# Fitting a minibinder to a CheW-like domain

How does a helical protein grip a surface that is partly greasy and partly polar? This site mixes valines and isoleucines with histidines, a glutamate and exposed backbone. Covering the nonpolar groups is favorable, but every polar group that gives up its water needs a new partner.

The target is a CheW-like domain-containing protein from unclassified Lentisphaerota: MSSNHKHNIDKHSKMELAIFNVGKIICALKSIEVQEIIKNQEITTVHHAPDYVRGVINLRGQIVTIISMRKKFKMNNQGKSASSEQQIVIVKMGEESVGLLVDTVDDILLADTDNVEPPPSNIRGVRGDYFNGIFKKDDALVAILNIHEILTVND

The starting design is a 90-residue minibinder: SVTIKDLKSLFLANKEVFVMFDPKFEEKLDKLEKASNKEAKEILIEIFDLTIKNFEEKAKTSVNHRILFEAYKGSKENAKKLKEELKKLN

Predicted complex (target, then binder):
């Protein structure tokens, strides 16, 4: 009984990942951390904030700060690939939410947790500490975000 | 040098954001919009006080306030400086 129970718990550790793109980086969060995905919409600018603080929205009575992921990752050429088609990934943060402005959102991916590796120090020019792990899917590298580091104000 | 007109414009341009974070801003900003220059000084002092209080009190318990407080860290100190400059105006 106990050995069978222990074996079943460990045997098929899978996690669902919400997949989204920011420039050339395929990013992920656990789907349980994602509240919803909404179209880019009018965002109220917060004056005097760092440029990666895109602004705030009122989402059904809740204040949600919107982080520009391209700006957070210090990517250039922001208007070229995604401005009108960008989406907002609403992420659960306790009783609150924050939004990540991303280029596109892809399907849910089911990943084996055993295949997640530590992030390298740099992923395509972006600091590795923005990520909790990496994972290969076919010929692509998927980077699992460290949401707490993303939400930390940096110099 | 800062003027009452400049500060009034700054706060009124950000009204929607301020009200989102604390509804107490709405009444003060509505008063500010209608105020004479003499009246505006005291209302602006109240608005600065409420702004500083919001950053200091709420950033520890709210992720959205924390993001803004940490992002505005230089702006909070600038707000304290501007409040003191405002007090010196006639």
């Amino acid at each position: 009984m106990s050995s069978n129970h222990k074996h079943n718990i460990d045997k098929h550790s899978k996690m669902e990942l919400a997949i989204f793109n920011v420039g050339k980086i395929i990013c992920a969060l656990k789907s349980i951390e994602v509240q919803e995905i909404i179209k880019n919409q009018e965002i109220t600018t917060v004056h005097h904030a760092p440029d990666y603080v895109r602004g705030v929205i009122n989402l059904r009575g809740q204040i949600v700060t919107i982080i520009s992921m391209r700006k957070k990752f210090k990517m250039n050429n922001q208007g070229k690939s995604a401005s009108s088609e960008q989406q907002i990934v609403i992420v659960k943060m306790g009783e609150e939410s924050v939004g990540l402005l991303v280029d596109t959102v892809d399907d849910i991916l089911l990943a084996d947790t055993d295949n997640v590796e530590p992030p390298p120090s740099n992923i395509r020019g972006v600091r590795g500490d923005y990520f909790n792990g990496i994972f290969k899917k076919d010929d692509a590298l998927v980077a699992i975000l460290n949401i707490h580091e993303i939400l930390t104000v940096n110099d | 040098s800062v003027t009452i007109k400049d500060l009034k414009s700054l706060f009124l341009a950000n009204k929607e954001v301020f009200v989102m974070f604390d509804p107490k801003f709405e009444e003060k900003l509505d008063k500010l919009e209608k105020a004479s220059n003499k009246e505006a000084k005291e209302i602006l002092i109240e608005i600065f006080d409420l702004t500083i209080k919001n950053f200091e009190e709420k950033a520890k318990t709210s992720v959205n306030h924390r993001i803004l407080f940490e992002a505005y860290k230089g702006s909070k100190e600038n707000a304290k400086k501007l409040k003191e400059e405002l007090k010196k105006l006639n």

All structures and outcomes here are computed, and none is measured. Each step is compared with the baseline, the best design so far. Residues belong to the binder unless marked as the target's.

## Helix 4 and its neighbors

Should we expect Y72→L, in helix 4, to leave binding intact or alter it?

Prediction: alter it, greatly for the better. The tyrosine lies against target V46, H48 and A49 and hydrogen-bonds to the backbone of target H47. Leucine keeps only target V46 and A49, and A71 loses its packing on target P50. Fewer contacts give a better result, which suggests that a compact aliphatic group fits this loop better than a ring. L72 enters the baseline.

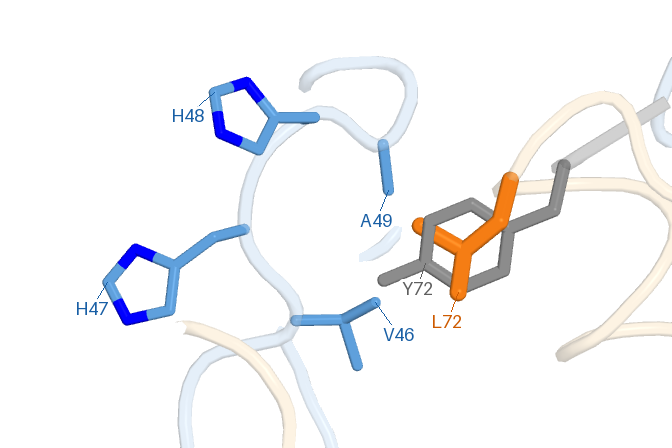
Y72→L beside target V46, H47, H48 and A49, with the old side chain gray, the new one orange and target residues blue. These views use one predicted model apiece and draw its polar contacts as dashes; the discussion ignores those that don't recur across predictions.

Does S62→I, in the loop before helix 4, weaken or strengthen binding?

Prediction: it weakens it sharply. Serine hydrogen-bonds to target E96, whereas isoleucine only grazes it and probably leaves the acid short of a partner. V63 also loses target V98, and R66 its bond to the backbone of target L151. S62 stays.

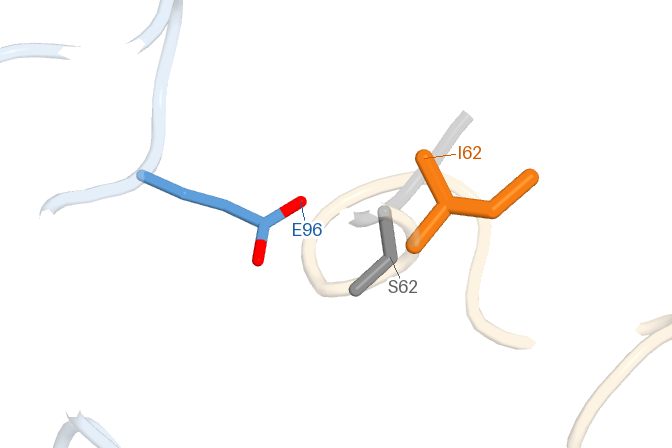
S62→I beside target E96.

Is L68→I with E70→F, both in helix 4, an improvement or a regression?

Prediction: neither; it performs on par. Position 68 trades target V46 for target V56 and T65, while phenylalanine rests on target V153 as glutamate does. E16 gains a hydrogen bond to target T44, but the same V63 and R66 contacts disappear. Gains and losses may cancel, and neither change is kept.

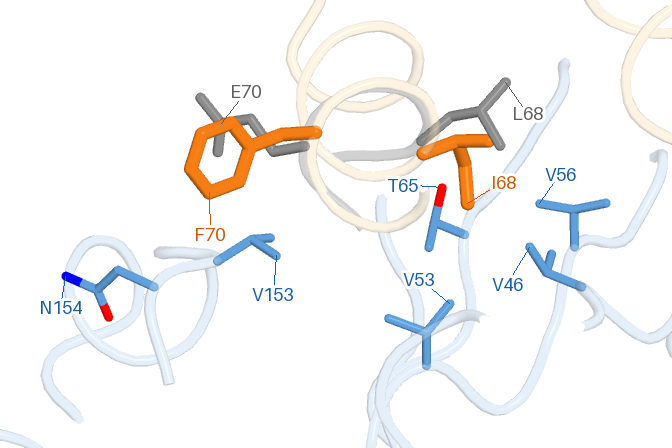
L68→I and E70→F with target V46, V56, T65 and V153.

Is binding lost with S9→E in helix 1, together with L68→I?

Prediction: no, it is gained. Serine has no steady contact, while the longer glutamate reaches target H48 and forms a hydrogen bond. Isoleucine again moves from target V46 to V56, and K73 gains a salt bridge to target D155. We cannot divide the credit, and both changes join the baseline.

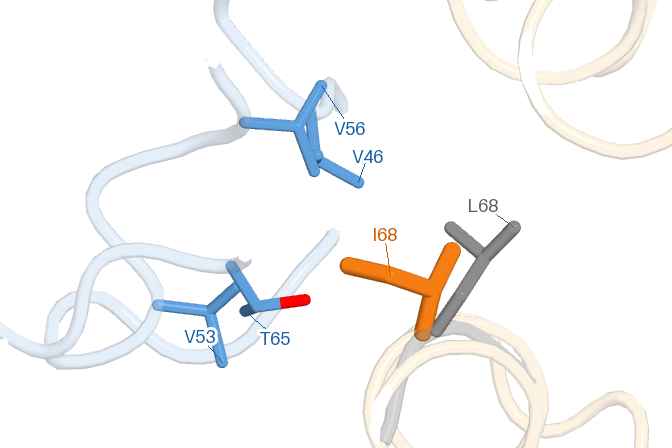
L68→I among target V46, V53, V56 and T65.

Is I68→W tolerated without loss of affinity?

Prediction: no, much affinity is lost. Tryptophan gives up the packing on target V56 and only brushes target V46, and the K73 salt bridge goes. The space apparently accepts leucine or isoleucine but not a broad double ring. I68 remains.

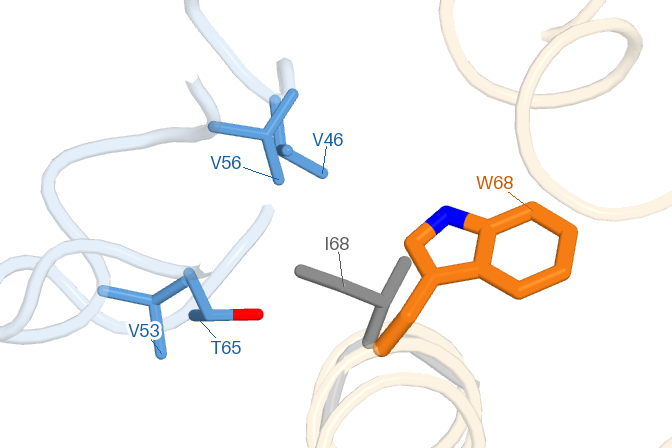
I68→W among target V46, V53, V56 and T65.

Should we expect V63→H with N64→H, at the start of helix 4, to leave binding intact?

Prediction: no, it becomes far worse. Valine nestles against target M93, E96 and V98; histidine packs only against target M93. The asparagine hydrogen-bonds to the backbone of target I63, T65 and S97. Its replacement touches several residues but loses the bond to target I63, so a ring may be a poor geometric substitute for the small amide. Either change could contribute, and both are dropped.

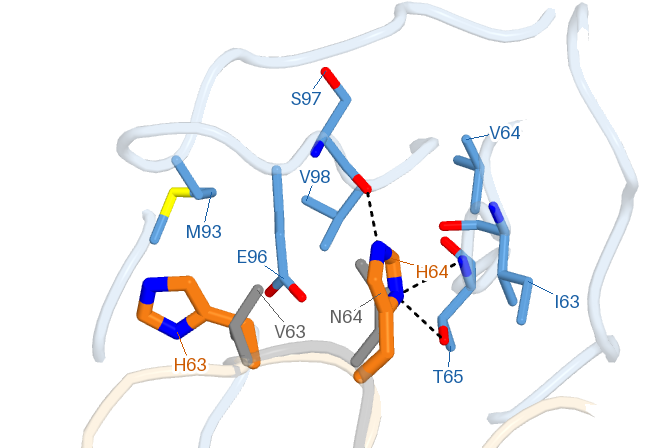
V63→H and N64→H with target I63, T65, M93, E96, S97 and V98.

## The outer helices and the central contacts

Do K81→E and E85→A, in helix 5, weaken or strengthen binding?

Prediction: they strengthen it. Neither position has a steady target contact before or after. Elsewhere, N64 gains a hydrogen bond to target E96 and I67 meets target T65, while the K73 salt bridge is lost. The effect may be indirect, through the binder's fold or charge, but the contacts do not settle it. Both changes are carried forward.

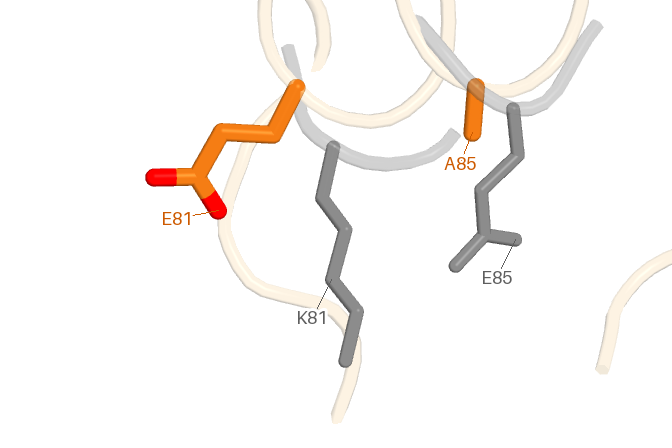
K81→E and E85→A, with no target residue close enough to draw.

Is E9→Y with F21→Y, both in helix 1, an improvement or a regression?

Prediction: a regression. Y9 leans on target H48 in place of hydrogen-bonding to it. Y21 keeps target I63 but brings a hydroxyl to a nonpolar neighbor, which may be costly. E16 loses its bond to target T44, and N64 its bond to the backbone of target I63. The baseline stands.

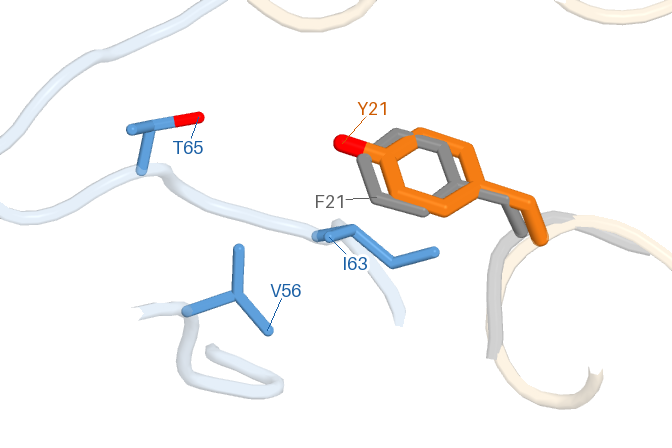
F21→Y near target V56, I63 and T65.

Is binding lost with N14→L in helix 1 and N64→M in helix 4?

Prediction: yes, it declines steeply. N14 hydrogen-bonds to the backbone of target H47, and N64 to the target's strands. The variant cannot be placed on the target with confidence, so its contacts are unknown. Neither hydrophobic side chain can replace an amide's hydrogen bonding, a plausible cause. Both asparagines stay.

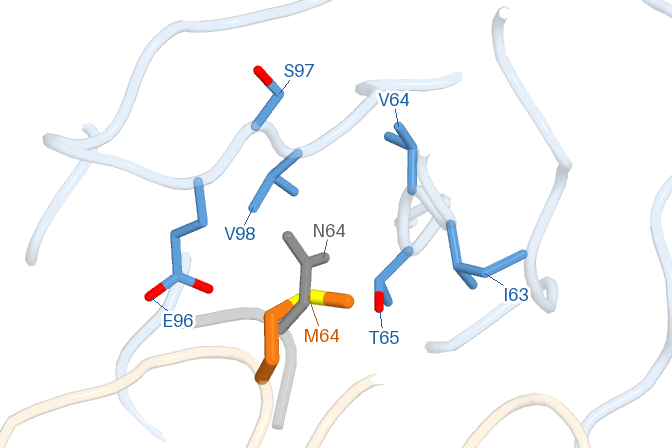
N64→M with target I63, T65, E96 and S97.

Are I67→V and L72→F, in helix 4, tolerated without loss of affinity?

Prediction: no, affinity falls. I67 spans target T65, L151 and V153, but the shorter valine reaches only the last. Phenylalanine keeps target V46, as leucine does, while bringing a ring back to position 72. Lost reach and awkward bulk could both matter. Neither change is adopted.

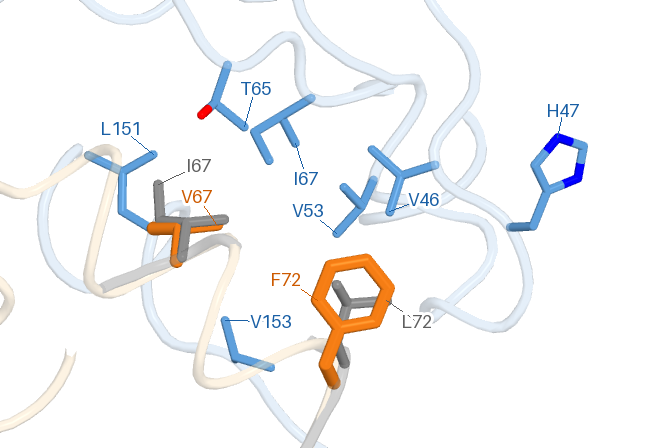
I67→V and L72→F with target V46, T65, L151 and V153.

Should we expect K73→F, in helix 4, to leave binding intact or alter it?

Prediction: alter it, for the better. Neither this baseline's lysine nor the phenylalanine touches the target steadily. F21 gains target V56 and I68 gains target T65, while E16 and M20 lose contacts with target T44 and N64 loses a bond to target E96. The binder may seat a little differently, though the cause is unclear. F73 joins the baseline.

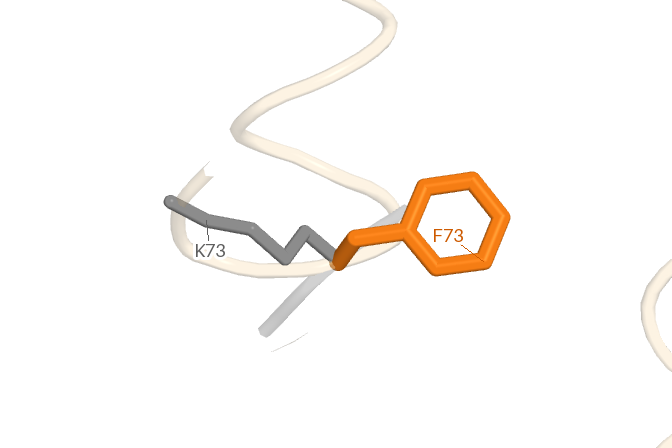
K73→F, with no target residue close enough to draw.

## The target's strands and bordering loops

Do E9→A in helix 1 and A71→I in helix 4 weaken or strengthen binding?

Prediction: they weaken it. A9 cannot hydrogen-bond to target H48. Isoleucine turns A71's faint contacts into packing against target A49, P50, V53 and V153. Yet V63 loses target V98, I67 loses target V153 and I68 loses target T65, as though the added bulk props helix 4 away. The pair is discarded.

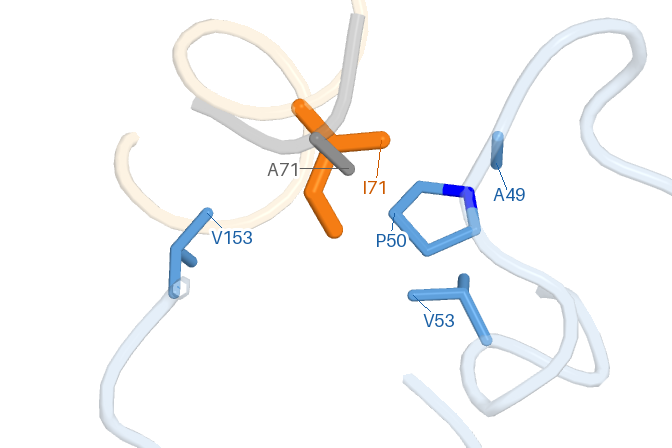
A71→I among target A49, P50, V53 and V153.

Is V63→A an improvement or a regression?

Prediction: neither; it matches the baseline. Alanine gives up the packing on target M93, E96 and V98 but keeps the backbone hydrogen bond to target E96, and N64 regains a bond to that residue. The valine side chain thus seems dispensable, although with no gain the baseline retains it.

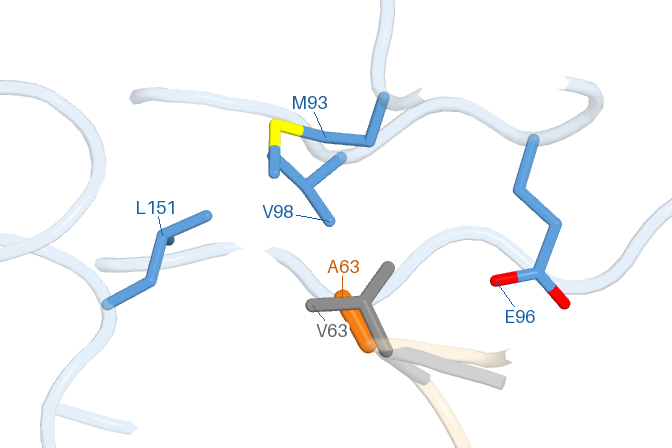
V63→A near target M93, E96 and V98.

Is binding lost with A13→L in helix 1 and N64→Y?

Prediction: yes, it drops heavily. Leucine touches target H47 just as alanine does. Tyrosine lies against target V56 and I63 but loses the asparagine's bonds to target I63, T65 and S97, and both M20 and F21 lose target V56. Position 64 is the likelier culprit, though it is not changed alone. The baseline holds.

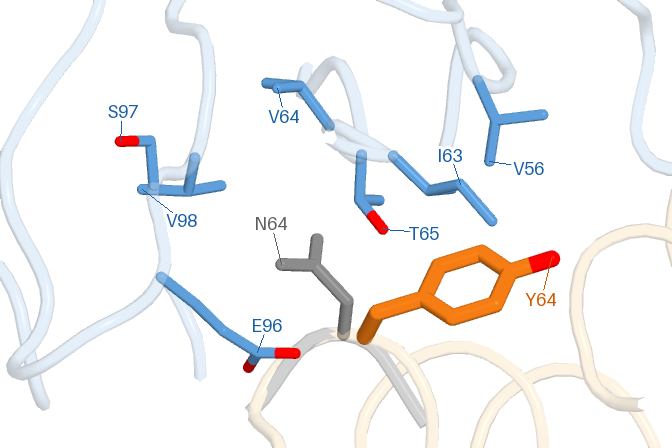
N64→Y with target V56, I63, T65, E96 and S97.

## Around the target's histidine loop

Is E9→L tolerated without loss of affinity?

Prediction: yes, with affinity about unchanged. The hydrogen bond to target H48 vanishes, and leucine makes no steady contact. That bond therefore looks optional, which cautions us against blaming its loss for the setbacks with Y9 and A9. E9 is retained.

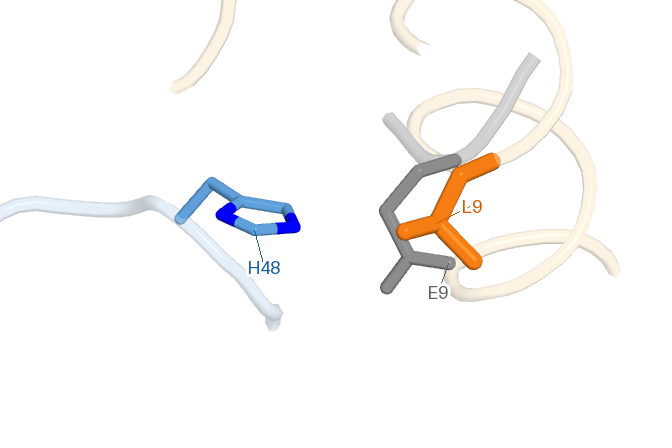
E9→L beside target H48.

Should we expect F21→M with L72→I to leave binding intact or alter it?

Prediction: leave it intact. Phenylalanine covers target V56 and I63, while methionine only skims the latter. New contacts may compensate, including M20 with target N58 and N64 with target I63 and E96. Isoleucine keeps target V46, consistent with an aliphatic preference at 72. The baseline is unchanged.

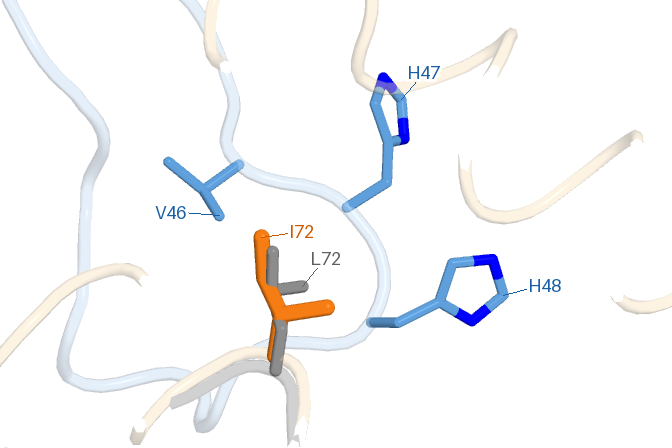
L72→I near target V46, H47 and H48.

Does L10→S, in helix 1, weaken or strengthen binding?

Prediction: neither; it is steady. Leucine rests on target H48, serine hardly reaches it, and E9 loses its bond there too, while N64 gains one to target E96. Contact with this histidine apparently contributes little. L10 stays.

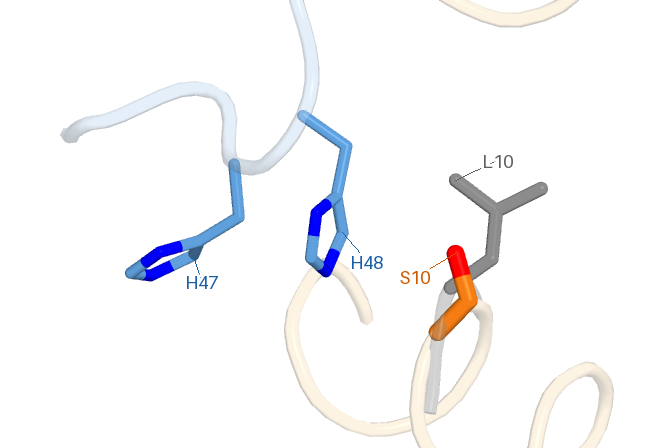
L10→S near target H47 and H48.

Is E70→S with L72→K, in helix 4, an improvement or a regression?

Prediction: a large regression. Serine still touches target V153. Lysine abandons target V46 and hydrogen-bonds to the backbone of target H47 and H48, while E9 and L10 lose target H48. As with tyrosine, polar bonds from position 72 seem a poor trade for aliphatic packing, though S70 may share the blame. Neither change is kept.

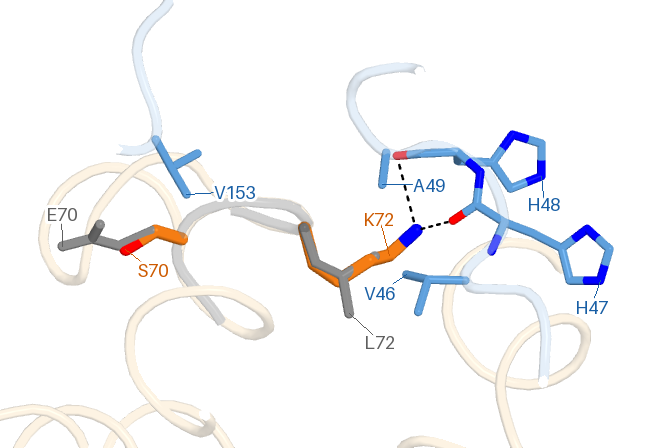
L72→K and E70→S with target V46, H47, H48 and V153.

## The interface as a whole

The best design carries S9→E, L68→I, Y72→L, K73→F, K81→E and E85→A. It is predicted to bind far better than the start, with a confidently modelled interface.

Its sequence is: SVTIKDLKELFLANKEVFVMFDPKFEEKLDKLEKASNKEAKEILIEIFDLTIKNFEEKAKTSVNHRIIFEALFGSKENAKELKEALKKLN

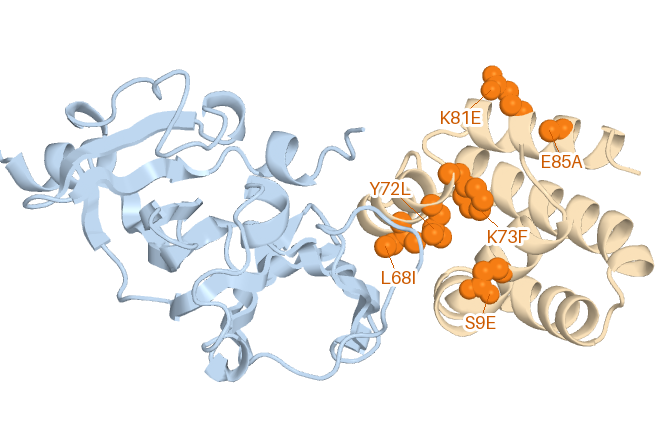
The final complex, with the target pale blue, the binder pale orange and side chains that differ from the start as orange spheres.

What does this target want? The predictions favor a small polar anchor beside well-fitted hydrophobic packing. S62 partners target E96, and N64 bonds to the backbone of target I63, T65 and S97. Every variant replacing either fares far worse, although N64 is only ever changed in pairs.

They also favor medium aliphatic side chains along helix 4: leucine or isoleucine at 72 against target V46, isoleucine at 68 against target V56 and T65, and probably isoleucine at 67 against target L151 and V153. In helix 1, V17, M20 and F21 cover target V46, V56 and I63, and N14 bonds to the backbone of target H47, though none is tested alone. Positions 9, 10 and 63 allow some freedom, while the changes at 73, 81 and 85 appear to help indirectly.

The predictions argue against a greasy residue at 62, replacing the amide at 64, tryptophan at 68, rings or lysine at 72, and perhaps added bulk at 71. On this surface, a side chain's fit appears to matter more than how many neighbors it touches.